The starting design was a 63-residue minibinder that rested its third and fourth helices, and the loop between them, against chorismate mutase from Cetobacterium.

Target sequence: MIKITTNLANLREKIDKIDKNIIELILERMSLVHEVGLSKLQTNTRVYVPEREALIFKKLATFSNLPAFEIQSFYTEIISFCRKLEDTLSVAINQDSISLLGLKKIFGEYVKPIIFDNLNTFFIEKENINYILTPLCEEMITTLQTSKWFIINTTEVNNVKLYLISKYPNEITNTGDITYILTKEKFNISSYQIKENLFFSSIESLHLEKERNIEIKILGFVPSI

Starting binder: GEEELVQRILATDDVEEKRRIIREFREKHGLDDDEMRKIGHRAAFDYQDEGFTLEDMNLFVTV

Co-folded model of the target and the binder:
Amino acid sequence: MIKITTNLANLREKIDKIDKNIIELILERMSLVHEVGLSKLQTNTRVYVPEREALIFKKLATFSNLPAFEIQSFYTEIISFCRKLEDTLSVAINQDSISLLGLKKIFGEYVKPIIFDNLNTFFIEKENINYILTPLCEEMITTLQTSKWFIINTTEVNNVKLYLISKYPNEITNTGDITYILTKEKFNISSYQIKENLFFSSIESLHLEKERNIEIKILGFVPSI
Amino acid sequence: GEEELVQRILATDDVEEKRRIIREFREKHGLDDDEMRKIGHRAAFDYQDEGFTLEDMNLFVTV
């Protein structure tokens, strides 16, 4: 019918105008991100700030009345694209599809994987590697125990949990953070035994404030949305 | 600032003296509850290998 065809063409024209505005705003955002990046170089400030990204997702969820995880699902790519003018973040990963998918889930398209056949046999000897994305393994735990490396984010792909570790720790926020710890004994339901008298666990950061008389090592804070 | 605060806390075993030190720091710098919480967690994270404990951290959220 002629009326239906005309209405579809009109709707597509309206969408084209909106798309023009969206891309113009994204390019303006990219320009501001570049200015922030230049400022960070002058002040030696962290370039990847997961707690800031979590706050962005929460704020946009409030503005739109949409779930934060839905915002995160697509806005991660907007944030990633807006890094186009910046030095690319390099992240060491294992050579497998789960690691690559996890990397893209955290960083979107604008990230450089540095791929190793087996990260378990090699941690931290490479110059200029400041980020590693890895499943839980003894080598990861040894690195976190013996070096200035910290858990800063997590993701999950096909029921495999991946940990992003970095030389640049997060700050705790006021809401919903997860703290990762090592303990000598099983701590809670999340506890995974690494070896005799060594357990890897997570806890909501505010719940950690209520713990008493337990020896722990804090491995980092991860923001939640 | 925070390094000196932590060293003063570690210099005593008296919980009430620790509370006094932390309260003085809060009042001197005009810090709210959220700022104190962040400082406590950061101190536990940064100084855990020097003897700063969860009990010490928890004093920051109760002063």
């Amino acid at each position: 019918m002629i009326k239906i065809t005309t209405n579809l063409a009109n709707l597509r024209e309206k969408i084209d105008k909106i798309d023009k505005n969206i891309i113009e705003l994204i390019l303006e955002r990219m320009s501001l991100v570049h200015e922030v990046g230049l400022s960070k170089l002058q002040t030696n400030t962290r370039v990847y700030v997961p707690e800031r990204e979590a706050l962005i997702f929460k704020k946009l969820a409030t503005f739109s009345n949409l779930p934060a995880f839905e915002i995160q699902s697509f806005y991660t790519e907007i944030i990633s694209f807006c890094r186009k003018l910046e030095d690319t973040l390099s992240v060491a990963i294992n050579q497998d599809s789960i690691s690559l998918l996890g990397l893209k889930k955290i960083f979107g398209e604008y990230v450089k994987p540095i791929i190793f056949d087996n990260l378990n046999t090699f941690f931290i000897e490479k110059e200029n590697i400041n980020y590693i994305l890895t499943p839980l393994c003894e080598e990861m735990i040894t690195t976190l125990q013996t070096s200035k490396w910290f858990i800063i984010n997590t993701t999950e792909v096909n029921n495999v949990k991946l940990y992003l570790i970095s030389k640049y720790p997060n700050e705790i926020t006021n809401t919903g953070d997860i703290t990762y710890i090592l303990t000598k004994e099983k701590f809670n339901i999340s506890s995974y035994q690494i070896k005799e008298n060594l357990f890897f666990s997570s806890i909501e950061s505010l719940h950690l404030e209520k713990e008493r008389n337990i020896e722990i090592k804090i491995l980092g804070f991860v923001p939640s949305i | 600032g925070e390094e000196e605060l932590v060293q003063r806390i570690l210099a005593t075993d008296d919980v009430e003296e620790k509370r006094r030190i932390i309260r003085e720091f809060r009042e001197k710098h005009g810090l709210d509850d959220d700022e104190m919480r962040k400082i406590g967690h950061r101190a536990a994270f940064d100084y855990q290998d020097e003897g700063f404990t969860l009990e010490d951290m928890n004093l920051f959220v109760t002063v």

All structures here were computed, and every verdict on binding came from prediction rather than measurement.

On binder helix 3, R37 formed a salt bridge with target E209, H41 hydrogen-bonded to the same glutamate, and F45 lay in a hydrophobic patch around target F150, P169, I218 and F221. In the loop, Q48 hydrogen-bonded to the backbone of target I218, while D49 paired with target K217. On helix 4, L54 rested against target L208 and I216, and M57, N58 and V61 gathered around target E209.

## Mutant 1: position 34

Changing D to N at position 34 left predicted binding about the same. Both side chains only grazed target N174, so the charge seemed to matter little there. The starting design remained the reference, meaning the best design so far and the parent of the next mutant.

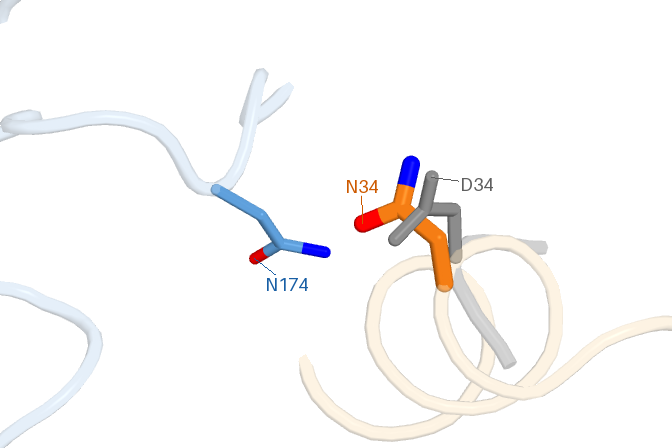
D to N at position 34 beside target N174, with the old side chain gray, the new one orange and the target blue. Here and below, any dashes link polar atoms that lie close in one sampled model; the discussion ignores those that don't recur across predictions.

## Mutant 2: position 49

With D to L at position 49, the binder was predicted to bind much worse. Leucine cannot replace the aspartate's salt bridge to target K217. That was a plausible cause, although the mutant could not be placed reliably on the target.

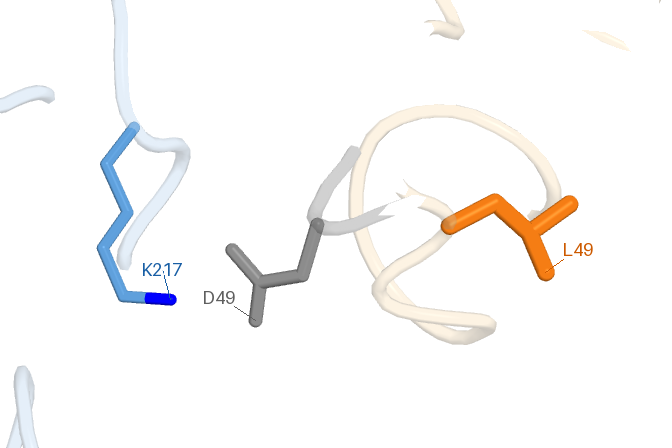
D to L at position 49 near target K217, with the mutant overlaid on the reference pose.

## Mutant 3: positions 41, 56 and 61

Combining H to F at position 41, D to N at position 56 and V to P at position 61 weakened predicted binding. The binder's placement was uncertain, leaving only chemical clues. Phenylalanine cannot make histidine's hydrogen bond to target E209, and proline may have disturbed helix 4. Binder D56 had no consistent contact to lose.

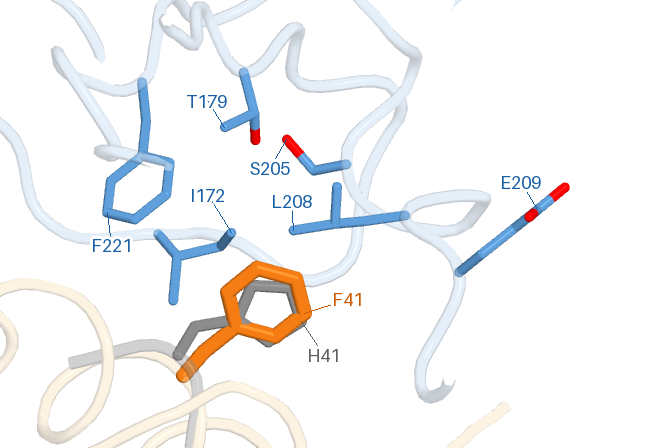
H to F at position 41 among target I172, S205, E209 and F221.

## Mutant 4: positions 41, 58 and 61

H to F at position 41, N to Q at position 58 and V to P at position 61 together gave weaker predicted binding. Binder F41 lay against target I172, E209 and F221 but lacked the hydrogen bond to E209, and P61 lost valine's contact with that glutamate. Q58 kept asparagine's hydrogen bonds to the backbone of target E209 and E211, making the other two edits the likelier causes.

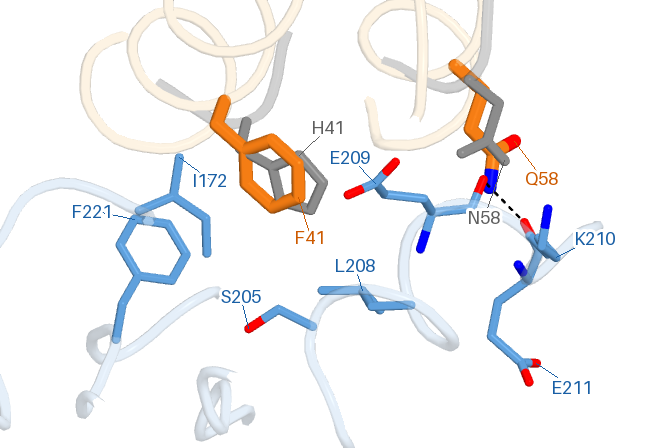
H to F at position 41 and N to Q at position 58, with target I172, E209, E211 and F221.

## Mutant 5: positions 34, 41 and 61

This mutant carried D to H at position 34, H to M at position 41 and V to Y at position 61, and was predicted to bind far worse. Two of the replaced residues had touched target E209, but without a dependable model of the complex, the loss could not be traced further.

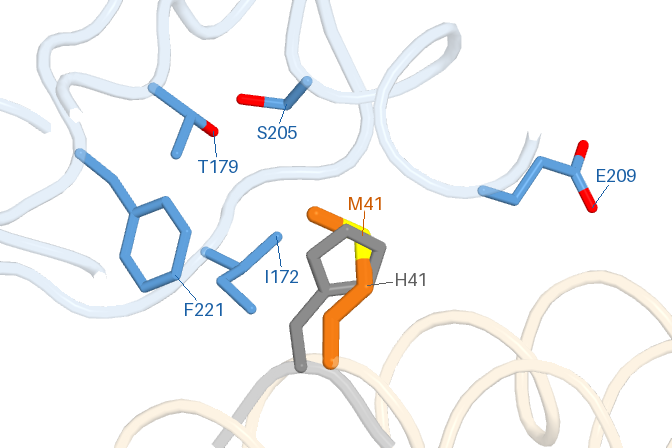
H to M at position 41 near target I172, S205, E209 and F221.

## Mutant 6: position 41

Predicted binding was much weaker after the single edit H to N at position 41. Histidine had fitted against target I172 and S205 while hydrogen-bonding to E209. Asparagine is also polar, but may have been too small to do both jobs. No trustworthy bound arrangement emerged to check this.

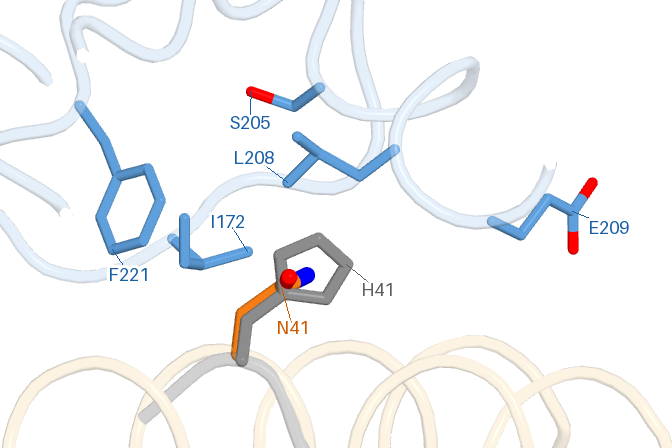
H to N at position 41 beside target I172, S205 and E209.

## Mutant 7: positions 9, 46 and 58

With I to V at position 9, D to H at position 46 and N to Q at position 58, the design was predicted to bind better. Position 9 stayed off the interface, H46 brushed target P169, and the longer Q58 preserved the hydrogen bonds to the backbone of target E209 and E211. Binder L54 gained contact with target E211, while E55 lost its bond to the backbone of target N213. These modest shifts did not single out a cause. All three edits were carried forward in the new reference.

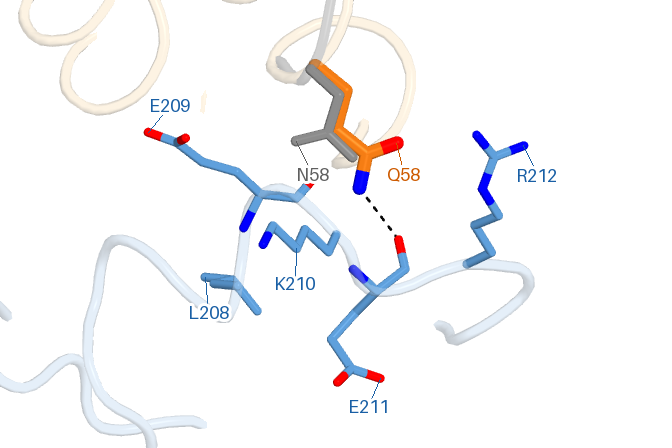
N to Q at position 58 alongside target L208 through R212.

## Mutant 8: position 41

Swapping H to I at position 41 made predicted binding weaker. Isoleucine touched target F221 but gave up I172, S205 and the hydrogen bond to E209. Binder R42 also lost a salt bridge with target E171. The new hydrophobic contact apparently could not make up for these losses.

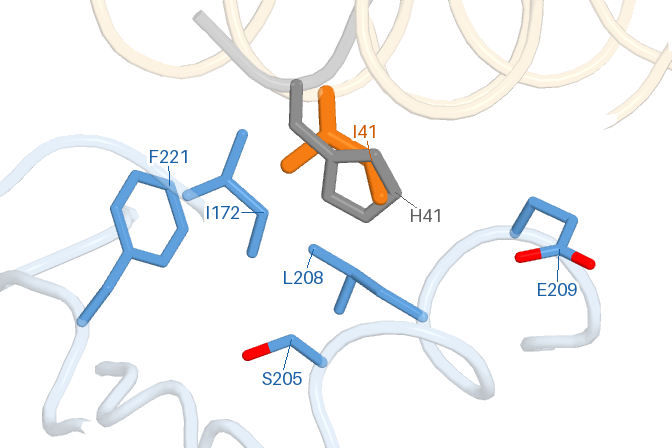
H to I at position 41 with target I172, S205, E209 and F221.

## Mutant 9: positions 37, 45 and 61

The combination of R to K at position 37, F to G at position 45 and V to M at position 61 was predicted to bind worse. K37 retained the salt bridge to target E209, and M61 still touched that residue. Glycine, however, left the hydrophobic patch almost empty, with only a glancing contact to target F150. That was the most obvious suspect, though it was not tested alone.

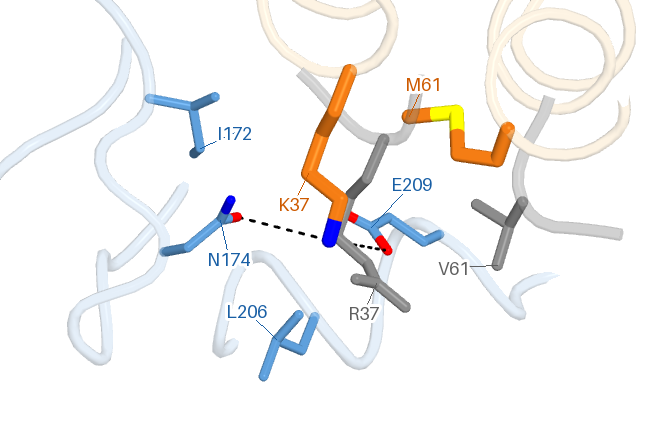
R to K at position 37 and V to M at position 61, with target I172, N174, L206 and E209.

## Mutant 10: position 45

F to L at position 45 made predicted binding much stronger. Leucine kept contact with target F150, P169, I218 and F221 while letting go of L219 and G220. Elsewhere on helix 3, R37 gained contact with target I172, H41 with target F221 and R42 with target E171, although some contacts of R37 and K38 disappeared. The smaller side chain may have let the helix settle more comfortably while still covering the patch. This mutant became the reference.

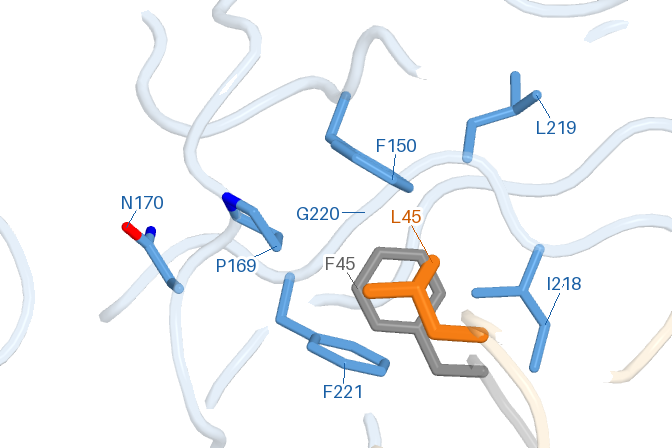
F to L at position 45 among target F150, P169, I218 and F221.

## Mutant 11: position 41

After H to V at position 41, predicted binding was far weaker. Valine still reached target I172 and F221 but lost S205 and E209, hydrogen bond included. This again suggested that the site needed its polar side satisfied as well as its hydrophobic one.

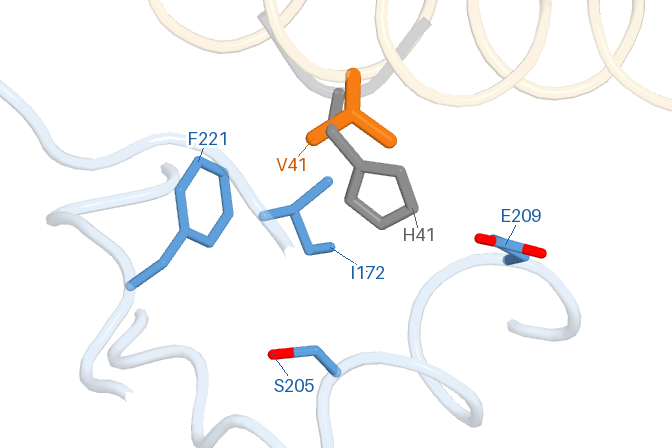
H to V at position 41 near target I172, S205, E209 and F221.

## Mutant 12: positions 44, 49 and 57

A to L at position 44, D to A at position 49 and M to F at position 57 produced a design predicted to bind much worse. L44 pressed against target I218 and F57 added target L208, but A49 lost the salt bridge to target K217. Binder H41 also lost its hydrogen bond to target E209. The polar losses probably outweighed the extra packing.

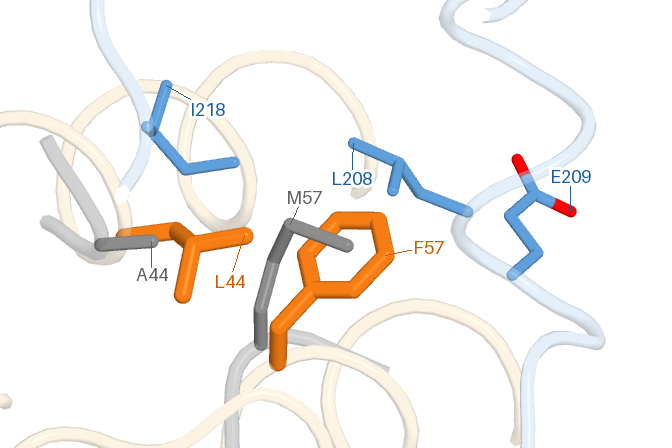
M to F at position 57 and A to L at position 44, with target L208, E209 and I218.

## Mutant 13: positions 45, 46 and 54

Together, L to Y at position 45, H to D at position 46 and L to A at position 54 sharply weakened predicted binding. Y45 hydrogen-bonded to the backbone of target N170 but lost I218, while the backbone of D46 bonded to target K148. A54 kept target I216 but no longer reached L208 or E211. Renewed bulk at 45 and thinner packing at 54 could both have contributed.

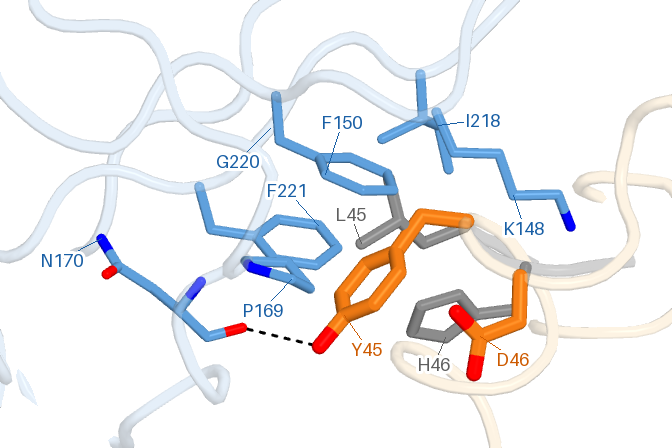
L to Y at position 45 and H to D at position 46, with target K148, F150, N170 and I218.

## Mutant 14: positions 41, 48 and 61

With H to M at position 41, Q to E at position 48 and V to N at position 61, the binder was predicted to bind far worse. Its position on the target was too uncertain to read contacts from. Methionine would lack histidine's hydrogen bond to target E209, and glutamate would lack the amide that Q48 could offer to the backbone of target I218.

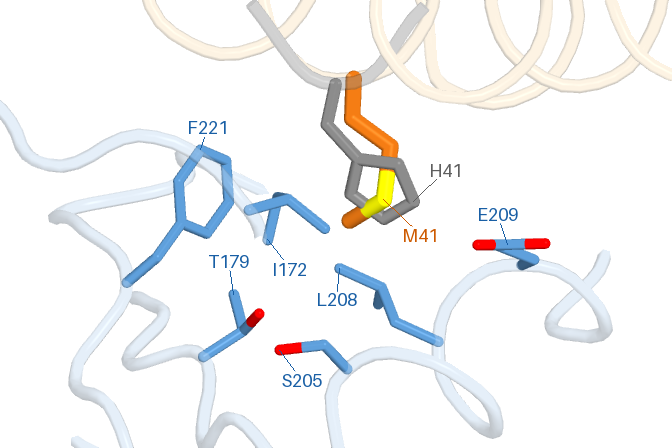
H to M at position 41 beside target I172, S205, E209 and F221.

## Mutant 15: position 37

Changing R to V at position 37 gave weaker predicted binding. Arginine had stretched along target I172 and L206 to pair with E209, whereas valine only skimmed I172 and E209. Losing both reach and charge was the likely explanation.

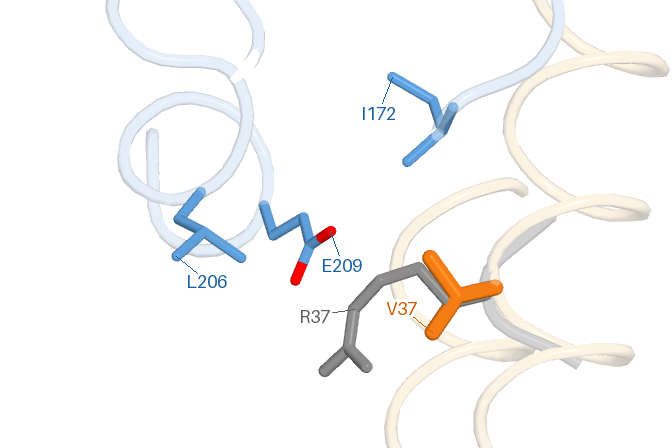
R to V at position 37 with target I172, L206 and E209.

## The resulting design

Mutant 10 was the best overall, predicted to bind much better than the start, with a confidently modelled interface. It carried I to V at position 9, F to L at position 45, D to H at position 46 and N to Q at position 58.

Final binder: GEEELVQRVLATDDVEEKRRIIREFREKHGLDDDEMRKIGHRAALHYQDEGFTLEDMQLFVTV

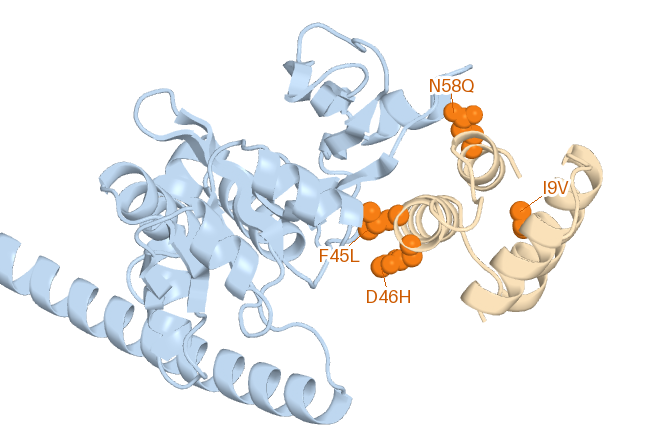
The final complex, with the target pale blue, the binder pale orange and side chains that differ from the start as orange spheres.

The predictions favored leucine at binder position 45, against target F150, P169, I218 and F221. It clearly beat phenylalanine, while glycine and tyrosine appeared only in combinations that fared worse. Around target E209, they favored a long, positive side chain at 37 and histidine at 41, where every mutant with a replacement lost ground. They also favored an acid at 49 facing target K217. With less direct evidence, they supported amides at 48 and 58 to hydrogen-bond with the target backbone, and leucine at 54 against target L208 and I216. The main things to avoid were emptying the hydrophobic patch and trading the polar contacts with target E209 or K217 for hydrophobic side chains.